# Reading a nanobody interface with a NifU family protein

The starting design is a nanobody modelled against a NifU family protein from Saccharopolyspora, with its CDR3 loop lying across the target's helices and CDR1 alongside. Structures and outcomes here are all computed: each verdict comes from a predicted interface rather than a laboratory measurement.

Target sequence: MGDRLDDAALEQRLALLDQLLEQVEQSPGPATRAALEAVRLLTGVYGEALARVLRHVPADVLEDFRSDELLRHLLVLHGLDPDSVVDRVQRAVAELTARLEPEGVQVRLLGVADGTARLRVAAAGCGCGRSAEAVQQAITETVLALAPELDQVRVELEQRTEPAAAPIPVDAVLSRVRSAR

Starting nanobody: EVQLVESGGGLVQPGGSLRLSCAASGRLLFIYRMGWYRQAPGKGRELVAGIDGDTGSTGYADSVKGRFTISRDNAKNTLYLQMNSLRPEDTAVYYCAFKKWPLSLSSPYFKRYWGQGTLVTVSS

In silico complex, binder last:
């Protein structure tokens, strides 16, 4: 039994594993194939163990698991997040609405189909301090963090209909991958 | 870095068929999803079809449903796109992409590998 890892030490070990696995994945040979298969089998066994633990966990405790960054990551990695992709996208929209409301930006989910989430963005106009690219990037990052199985996020602009002279909507841009760097 | 190489593109008449292949130069762990994208001249890259790494569940763009079939060979780390009933509007450079789930918590996105593209031209 070893010492527990704090968050910084855990992140460092996971980053090192990514790096080492990338090196092995590029290397030819039967020993490399065997090593990668061993890693795949080992992670699969621990994934199954996690799945079996979850069968004994009440719904309120499972919600606490989702608030932990590592546990949420592992739940998604092993396909054990009980929310449907639609539920997770809806949760992402709720987070975006709370974060972007002070800037006059409204986000609405149009649908999720065939690996694509489609969203509509309505904005109050300039003077909010954010560029259209920044808003679109924030939307894409948030949706993909909660629904990583998606192939793309499409953001559609909606120009707000004005009963009087009102500001111009600000949003216009395709999703961008935010570098994990 | 593992490289993806597409093949199978070419010139074909409307109504014809092509089969695209995408092979990885190495073996990637934790492939979450694989997909075919296309880019017509003057347009952005769009999703054509995707397939889940774990479940094999597939999804298609509306414009290709019923005509295109995505499939994979897990043993060979190879992705395929069968394209039937081709139309002039299917003319594009087709790219494959693999999404790998990183273990790092500092990365909010899948790491995506892209191929170099293969040209498909549908014309009389």
């Amino acid at each position: 039994m070893g010492d527990r890892l704090d968050d910084a030490a855990l992140e460092q070990r996971l980053a090192l594993l990514d790096q080492l696995l990338e090196q092995v994945e590029q290397s030819p040979g039967p020993a490399t194939r065997a090593a990668l298969e061993a890693v795949r089998l080992l992670t699969g066994v621990y994934g199954e163990a996690l799945a079996r633990v979850l069968r004994h966990v009440p719904a309120d405790v499972l919600e606490d698991f989702r608030s932990d960054e590592l546990l949420r990551h592992l739940l998604v990695l092993h396909g054990l997040d009980p929310d449907s992709v639609v539920d997770r996208v809806q949760r992402a929209v709720a987070e975006l609405t709370a974060r972007l409301e002070p800037e006059g930006v409204q986000v609405r989910l149009l649908g999720v189909a065939d690996g694509t989430a489609r969203l509509r963005v309505a904005a109050a106009g300039c003077g909010c301090g954010r560029s259209a690219e920044a808003v679109q990037q924030a939307i894409t990052e948030t949706v993909l963090a909660l629904a990583p199985e998606l192939d793309q996020v499409r953001v559609e602009l909606e120009q707000r209909t004005e009963p009087a002279a009102a500001p111009i909507p600000v949003d216009a841009v395709l999703s961008r991958v935010r570098s994990a760097r | 870095e593992v490289q993806l190489v597409e093949s199978g593109g070419g010139l074909v008449q409307p109504g014809g068929s092509l089969r695209l292949s995408c092979a990885a130069s190495g073996r990637l762990l934790f492939i979450y999803r694989m997909g075919w994208y296309r880019q017509a001249p003057g347009k952005g890259r769009e999703l054509v079809a995707g397939i889940d790494g774990d479940t094999g569940s597939t999804g298609y763009a509306d414009s290709v449903k019923g005509r295109f079939t995505i499939s994979r060979d897990n043993a060979k780390n190879t992705l395929y796109l069968q394209m039937n009933s081709l139309r002039p509007e299917d003319t594009a450079v087709y790219y494959c992409a693999f999404k790998k789930w990183p273990l790092s918590l500092s990365s909010p996105y899948f790491k995506r590998y892209w191929g170099q593209g293969t040209l498909v031209t549908v014309s009389s």

Numbering is sequential along each chain, with no antibody scheme applied. In CDR3, Trp101, Leu103 and Leu105 meet a largely nonpolar surface that includes target Leu14, His73 and Leu77, while lysines pair with target Glu22, Glu25 and Asp151. CDR1 reaches target Leu36, Val39 and Thr43. Each candidate mutates the best nanobody so far, called the parent, and is compared with it.

## Trp101Phe

In CDR3, Trp101 rests against target His73, Val76, Leu77 and Pro148 and hydrogen-bonds to His73. What does a smaller aromatic ring do here?

Prediction: The candidate ranks higher and becomes the parent. Phe101 loses the hydrogen bond but keeps the same neighbours, and the nanobody's Leu29 now reaches target Leu21. Nonpolar fit seems to matter more here than that bond.

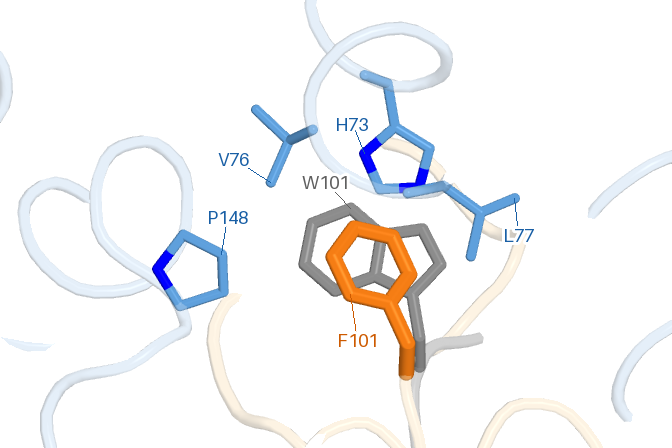
Trp101Phe beside target His73, Val76, Leu77 and Pro148, with the old side chain gray, the new one orange and target residues blue. In every panel, a dashed line is a polar contact in that particular model; only those that persist from model to model count as bonds in the text.

## Lys99Gly + Lys111Tyr

Lys99 forms a salt bridge with target Asp151 and a hydrogen bond to the target's Leu150 backbone, while Lys111 pairs with target Glu22. What happens when both CDR3 charges go?

Prediction: This scores far below the parent, with no reliable binding pose. Losing charges that complement an acidic surface is a plausible cause, though neither mutation can be singled out.

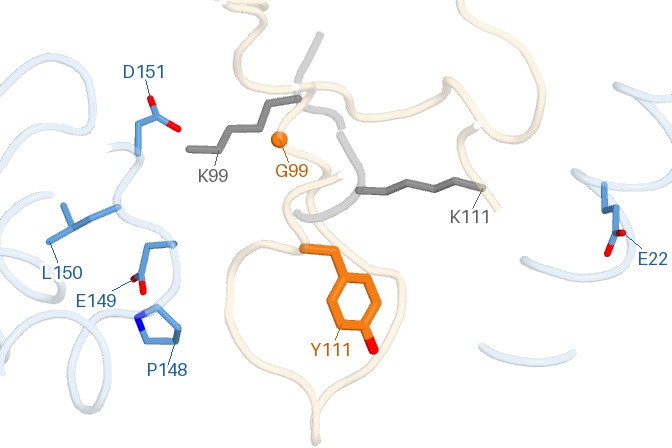
Lys99Gly + Lys111Tyr with target Glu22, Leu150 and Asp151.

## Ser104Leu

Ser104 in CDR3 hydrogen-bonds to target Glu11 and, through its backbone, to target Asp18. How does leucine compare?

Prediction: It is expected to reduce affinity. Leu104 touches target Leu14 and Ala15, but the serine's hydrogen bonds disappear, as do the backbone bonds of neighbouring Leu103. A bulky, purely nonpolar group probably sits poorly among these acids.

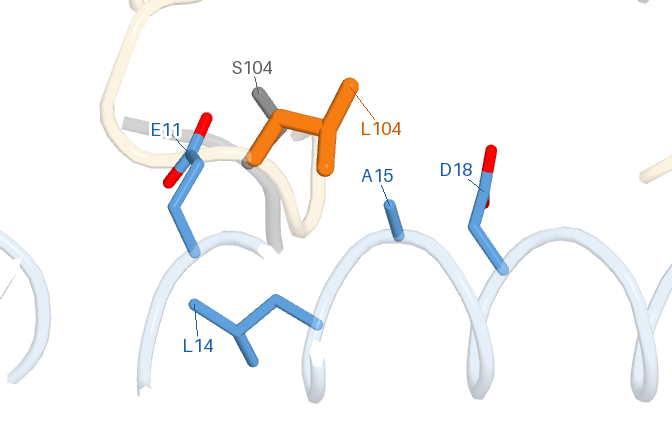
Ser104Leu with target Glu11, Leu14, Ala15 and Asp18.

## Leu28Asn + Arg112Tyr

Leu28 in CDR1 leans on target Glu25, and Arg112 in CDR3 hydrogen-bonds to the target's Asp151 backbone. What follows from changing both?

Prediction: The candidate ranks lower, and the pose shifts. Tyr112 keeps the backbone bond, but Asn28 only grazes the target. The nanobody's Arg27 gains salt bridges to target Glu22 and Glu25, while its Leu29 leaves target Leu21. The new charge pairs apparently do not make up for the altered fit.

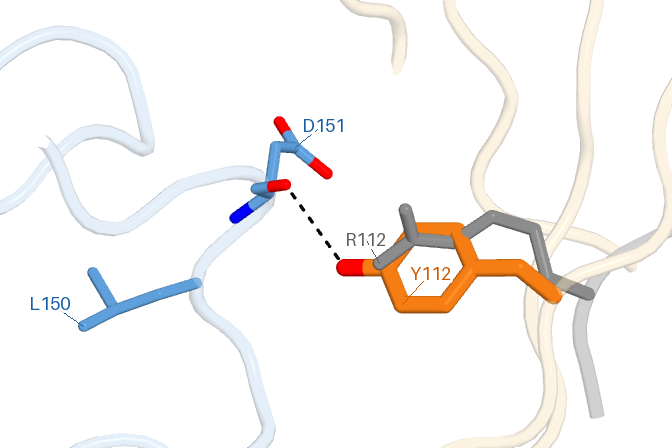
Arg112Tyr near target Leu150 and Asp151, with the old binder laid onto the new pose.

## Leu103Gln + Tyr109Thr

Leu103 lies against target Leu14, Leu17 and Asp18, and Tyr109 against target Leu144. How do two polar replacements fare in CDR3?

Prediction: They are predicted to be severely damaging, leaving no dependable pose. Both remove nonpolar surface that covered target leucines, which may explain the loss.

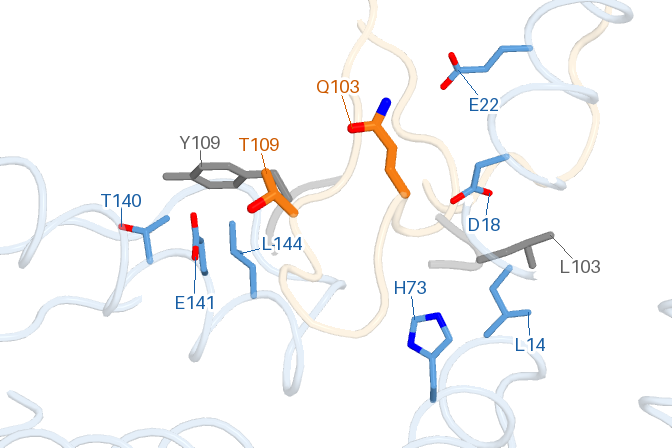
Leu103Gln + Tyr109Thr laid onto the parent's pose, with target Leu14, Asp18 and Leu144.

## Arg27Ile + Leu29Tyr

In CDR1, Arg27 sits near the like charge of target Arg33, and Leu29 nestles among target Leu21, Leu36, Val39 and Arg40. What comes of removing that charge and enlarging the leucine?

Prediction: The pair ranks far lower and cannot be placed with confidence. Tyrosine may be too large for the leucine's niche, but losing the arginine could also contribute.

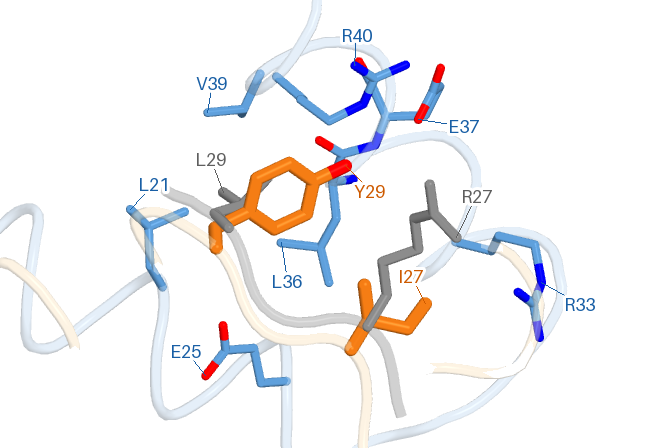
Arg27Ile + Leu29Tyr with target Leu21, Arg33, Leu36, Val39 and Arg40.

## Pro108His

Pro108 in CDR3 only brushes target Glu141, Leu144 and Ala145. Does its identity matter?

Prediction: Histidine scores below the parent. It makes only a glancing contact with target Glu141, and the nanobody's Leu103 loses touch with target Leu14. Proline's rigid backbone may help shape the loop.

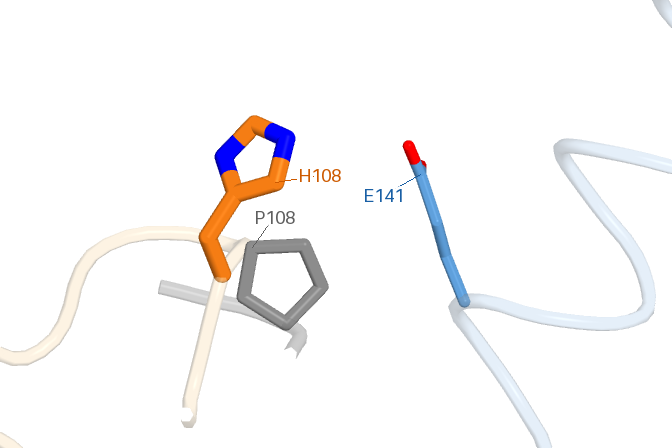
Pro108His beside target Glu141.

## Arg33Lys + Leu103Arg + Leu105Val

Arg33 in CDR1 lightly touches target Glu149 and Asp151. Leu103 covers target Leu14 and Leu17, and Leu105 meets target Leu14, Glu69, Leu70 and His73. How does the interface take these changes?

Prediction: They are predicted to diminish binding sharply, and no credible pose emerges. Charging one leucine site and shortening the other probably disrupts the nonpolar fit, although the mutations are not separated.

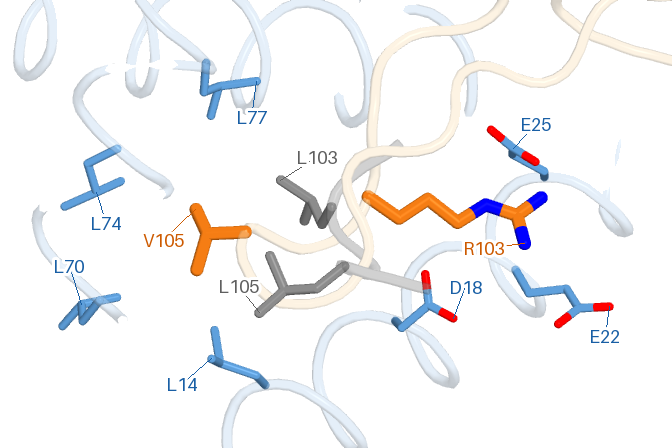
Leu103Arg + Leu105Val with target Leu14, Asp18 and Leu70.

## Leu29Ile

Leu29 contacts target Leu21, Leu36, Val39 and Arg40, and its backbone bonds to target Glu25. What does moving the side chain's branch do?

Prediction: The mutation is predicted to be tolerated, ranking about level, and the parent stays. Ile29 keeps these contacts except target Arg40, suggesting that either aliphatic shape serves.

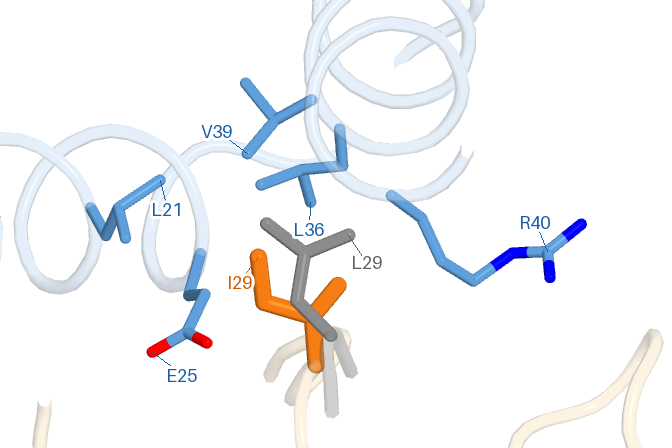
Leu29Ile among target Leu21, Glu25, Leu36, Val39 and Arg40.

## Tyr32Arg + Lys99Gln + Phe101Trp

Tyr32 in CDR1 lies on target Pro148 and Glu149, Lys99 holds target Leu150 and Asp151, and Phe101 sits by target His73, Val76, Leu77 and Pro148. What if the charge moves and tryptophan returns?

Prediction: The candidate ranks lower. Arg32 retains only target Pro148, Gln99 loses the lysine's bonds, and Trp101 adds target Ala145. Tryptophan has already scored below phenylalanine, and the lost salt bridge may add to the cost.

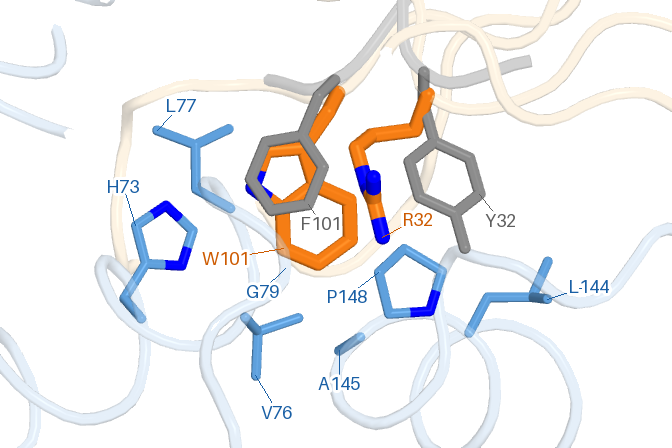
Phe101Trp + Tyr32Arg with target His73, Val76, Leu77, Ala145 and Pro148.

## Lys99Arg + Pro102Arg

Lys99 bonds to the target's Leu150 backbone and Asp151, while the Pro102 backbone bonds to target His73. What does arginine do at both CDR3 sites?

Prediction: The pair is expected to enhance affinity and becomes the parent. Arg99 gives up the salt bridge but hydrogen-bonds to the backbone of target Pro148 and Leu150. Arg102 keeps the backbone bond, and the nanobody's Tyr109 gains target His73. Arginine's broad hydrogen-bonding group and the added positive charge may both help, so the credit is shared.

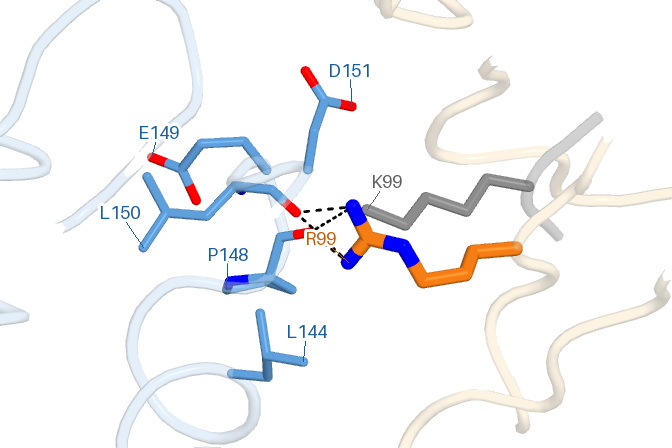
Lys99Arg with target Pro148, Leu150 and Asp151.

## Phe30Leu + Phe101Met + Leu103Ser

Phe30 in CDR1 touches target Thr43 and Leu77, Phe101 covers target His73, Val76 and Leu77, and Leu103 meets target Leu14 and Leu17. How do slimmer side chains compare?

Prediction: This ranks far below the parent, without a trustworthy pose. Thinning the nonpolar contact at all these sites together is the likely reason.

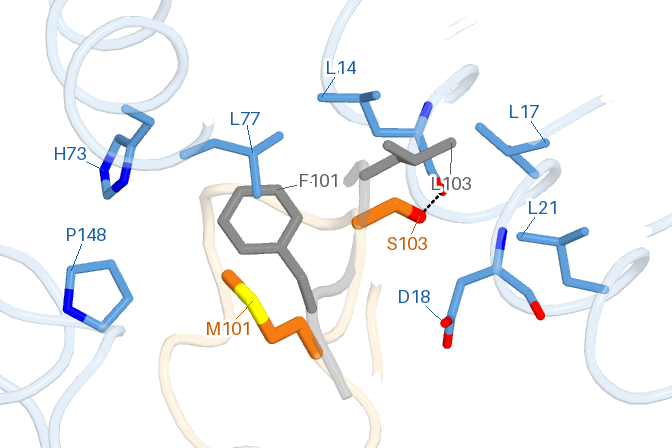
Leu103Ser + Phe101Met with target Leu14, Leu17, His73 and Leu77.

## Arg27His + Phe30Leu

Arg27 now lies near the like charge of target Arg40, and Phe30 rests on target Thr43 and Leu77. What do these CDR1 mutations bring?

Prediction: They are expected to reduce affinity greatly. His27 gains target Leu36 and a backbone bond to target Glu25, but Leu30 scarcely reaches target Leu77, and hydrogen bonds to target Glu11, Gln26 and His73 vanish elsewhere. The missing ring may loosen the fit, though the histidine could share responsibility.

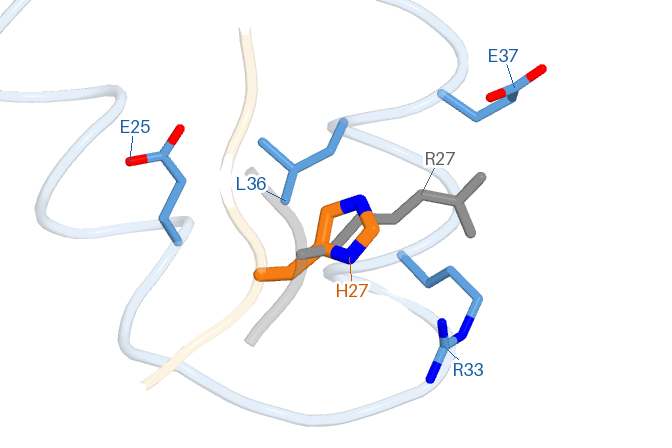
Arg27His with target Glu25, Arg33, Leu36 and Glu37.

## Leu103Glu + Ser106Val

In CDR3, Leu103 contacts target Leu14 and Leu17, with backbone bonds to target Asp18 and His73. Ser106 hydrogen-bonds to target Glu11. What happens with an acid at one site and a nonpolar group at the other?

Prediction: The candidate scores far lower, and its placement is uncertain. Glutamate would bring negative charge next to target Asp18, and valine lacks the serine's hydroxyl. Either could hurt.

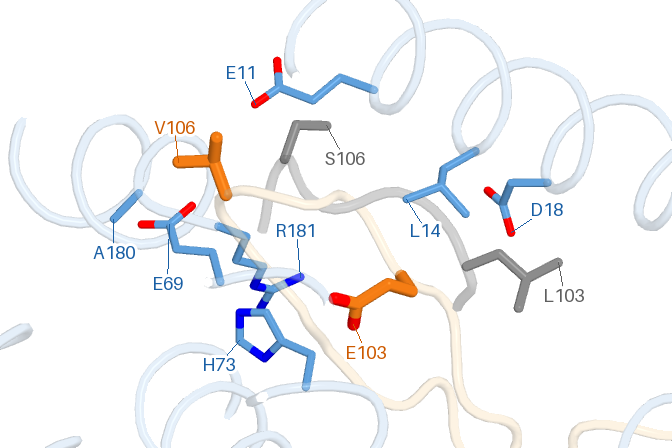
Leu103Glu + Ser106Val with target Glu11, Leu14, Asp18 and His73.

## Gly53Arg + Ser104Arg + Tyr109Pro

Gly53 in CDR2 has no stable contact, Ser104 bonds to target Glu11 and Asp18, and Tyr109 touches target His73. What is the net effect of two arginines and a proline?

Prediction: The candidate ranks about level, so the parent stays. Arg53 finds no lasting partner, and Pro109 touches target Ala145. Arg104 forms a salt bridge with target Glu11 and lies along target Leu14 and Ala15. Its charge may suit this acidic edge better than leucine does, though gains and losses could be cancelling.

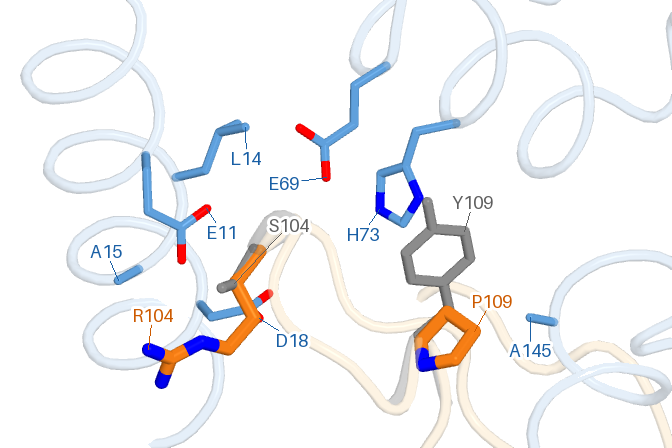
Ser104Arg + Tyr109Pro with target Glu11, Leu14, Ala15 and Ala145.

## Ile31Val + Gly53Arg + Arg112Asp

Ile31 in CDR1 and Gly53 have no persistent contact, and Arg112 just skims target Leu144 and Asp151. Do such peripheral positions count?

Prediction: The combination is predicted to be advantageous and becomes the parent. None of the new residues holds a steady contact, so direct interactions do not explain the gain. The nanobody's Tyr32 now lies on target Leu77 and bonds to the target's Val76 and Leu77 backbone, while its Ser104 loses the bond to target Asp18. An indirect adjustment of the loops is possible.

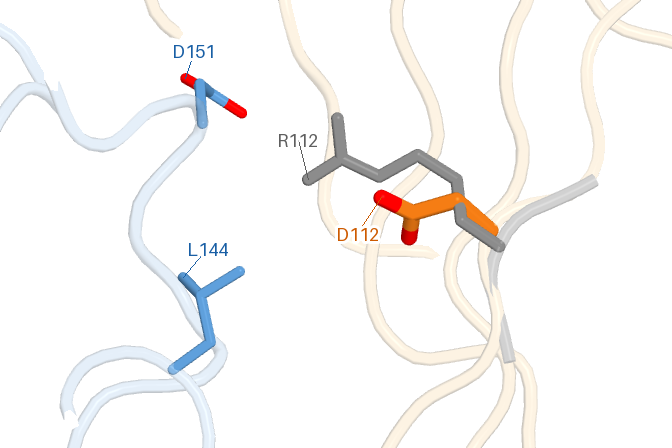
Arg112Asp with target Leu144 and Asp151.

## Tyr32Leu + Ser104Arg

Tyr32 bonds to the target's Val76 and Leu77 backbone and touches target Pro148, while Ser104 rests by target Ala15. How do leucine and arginine compare?

Prediction: They score about the same as the parent, which is retained. Leu32 only brushes target Leu77, and the Arg104 backbone bonds to target His73. The nanobody's Arg27 gains a salt bridge to target Asp18, perhaps offsetting the tyrosine's lost bonds.

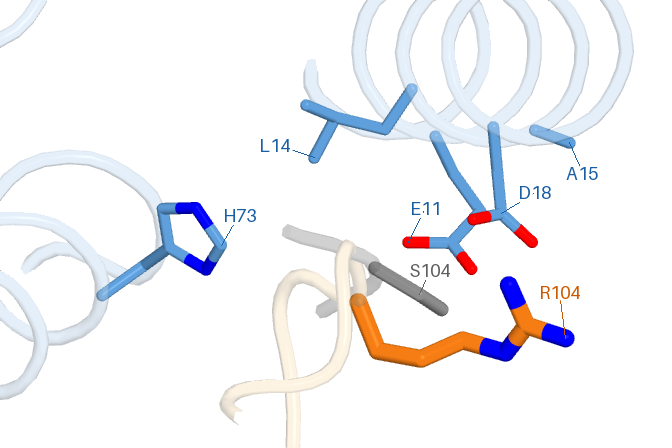
Ser104Arg with target Glu11, Ala15, Asp18 and His73.

## Tyr32Leu + Asp54Glu + Phe110Leu

Tyr32 engages target Val76, Leu77 and Pro148, and Asp54 in CDR2 has no regular partner. Phe110 in CDR3 covers target Val76, Leu144, Ala145 and Pro148. What comes of replacing both rings and lengthening the acid?

Prediction: The changes are predicted to be tolerated, with no clear gain, and are not carried forward. Leu32 touches target Leu77, Glu54 grazes target Arg40, and Leu110 keeps the ring's partners except target Ala145. The nanobody's Arg27 again pairs with target Asp18. Leucine seems to preserve enough nonpolar contact in this setting.

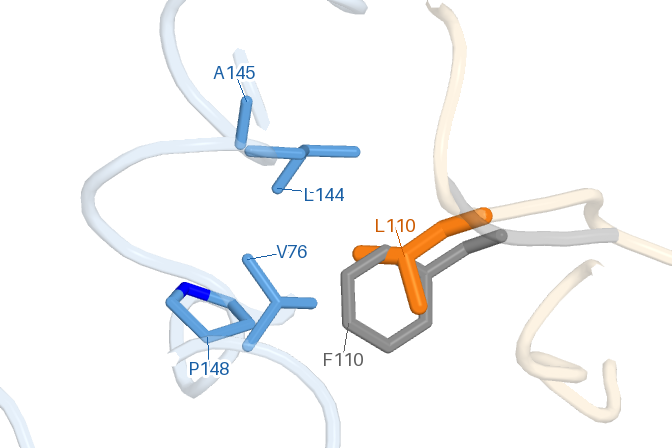
Phe110Leu with target Val76, Leu144, Ala145 and Pro148.

## The resulting design and what the target favors

The best design carries Ile31Val + Gly53Arg + Lys99Arg + Trp101Phe + Pro102Arg + Arg112Asp. It ranks far above the start, and its interface is predicted with confidence.

Final nanobody: EVQLVESGGGLVQPGGSLRLSCAASGRLLFVYRMGWYRQAPGKGRELVAGIDRDTGSTGYADSVKGRFTISRDNAKNTLYLQMNSLRPEDTAVYYCAFRKFRLSLSSPYFKDYWGQGTLVTVSS

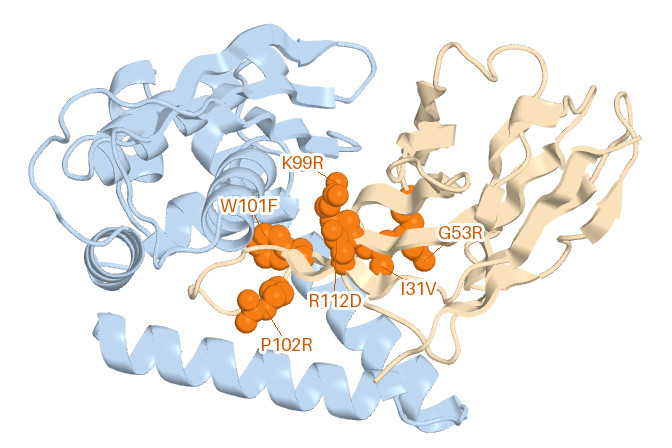
The whole final complex, with the target pale blue, the binder pale orange and side chains that differ from the start as orange spheres.

The predictions favor a nonpolar centre in CDR3: Phe101 against target His73, Val76 and Leu77, with Leu103 and Leu105 over the helix bearing target Leu14 and Leu17. In CDR1, they favor leucine or isoleucine at position 29, facing target Leu21, Leu36 and Val39, and appear to favor phenylalanine at 30. Positions 32 and 110 accept leucine in the combinations tried.

Around that centre, they favor basic side chains facing the acidic target. In the final model, the nanobody's Arg99 bonds to the target's Leu150 backbone, and its Arg33, Lys100 and Arg102 pair with target Asp151, Glu25 and Asp18, respectively. Position 104 accommodates serine or arginine, and position 108 prefers proline to histidine.

The single mutations argue against tryptophan at nanobody position 101, leucine at 104 and histidine at 108. The combined mutations warn, less specifically, against polar or charged residues at 103, loss of the positive charge at 99, and replacing Arg27 together with Leu29 or Phe30.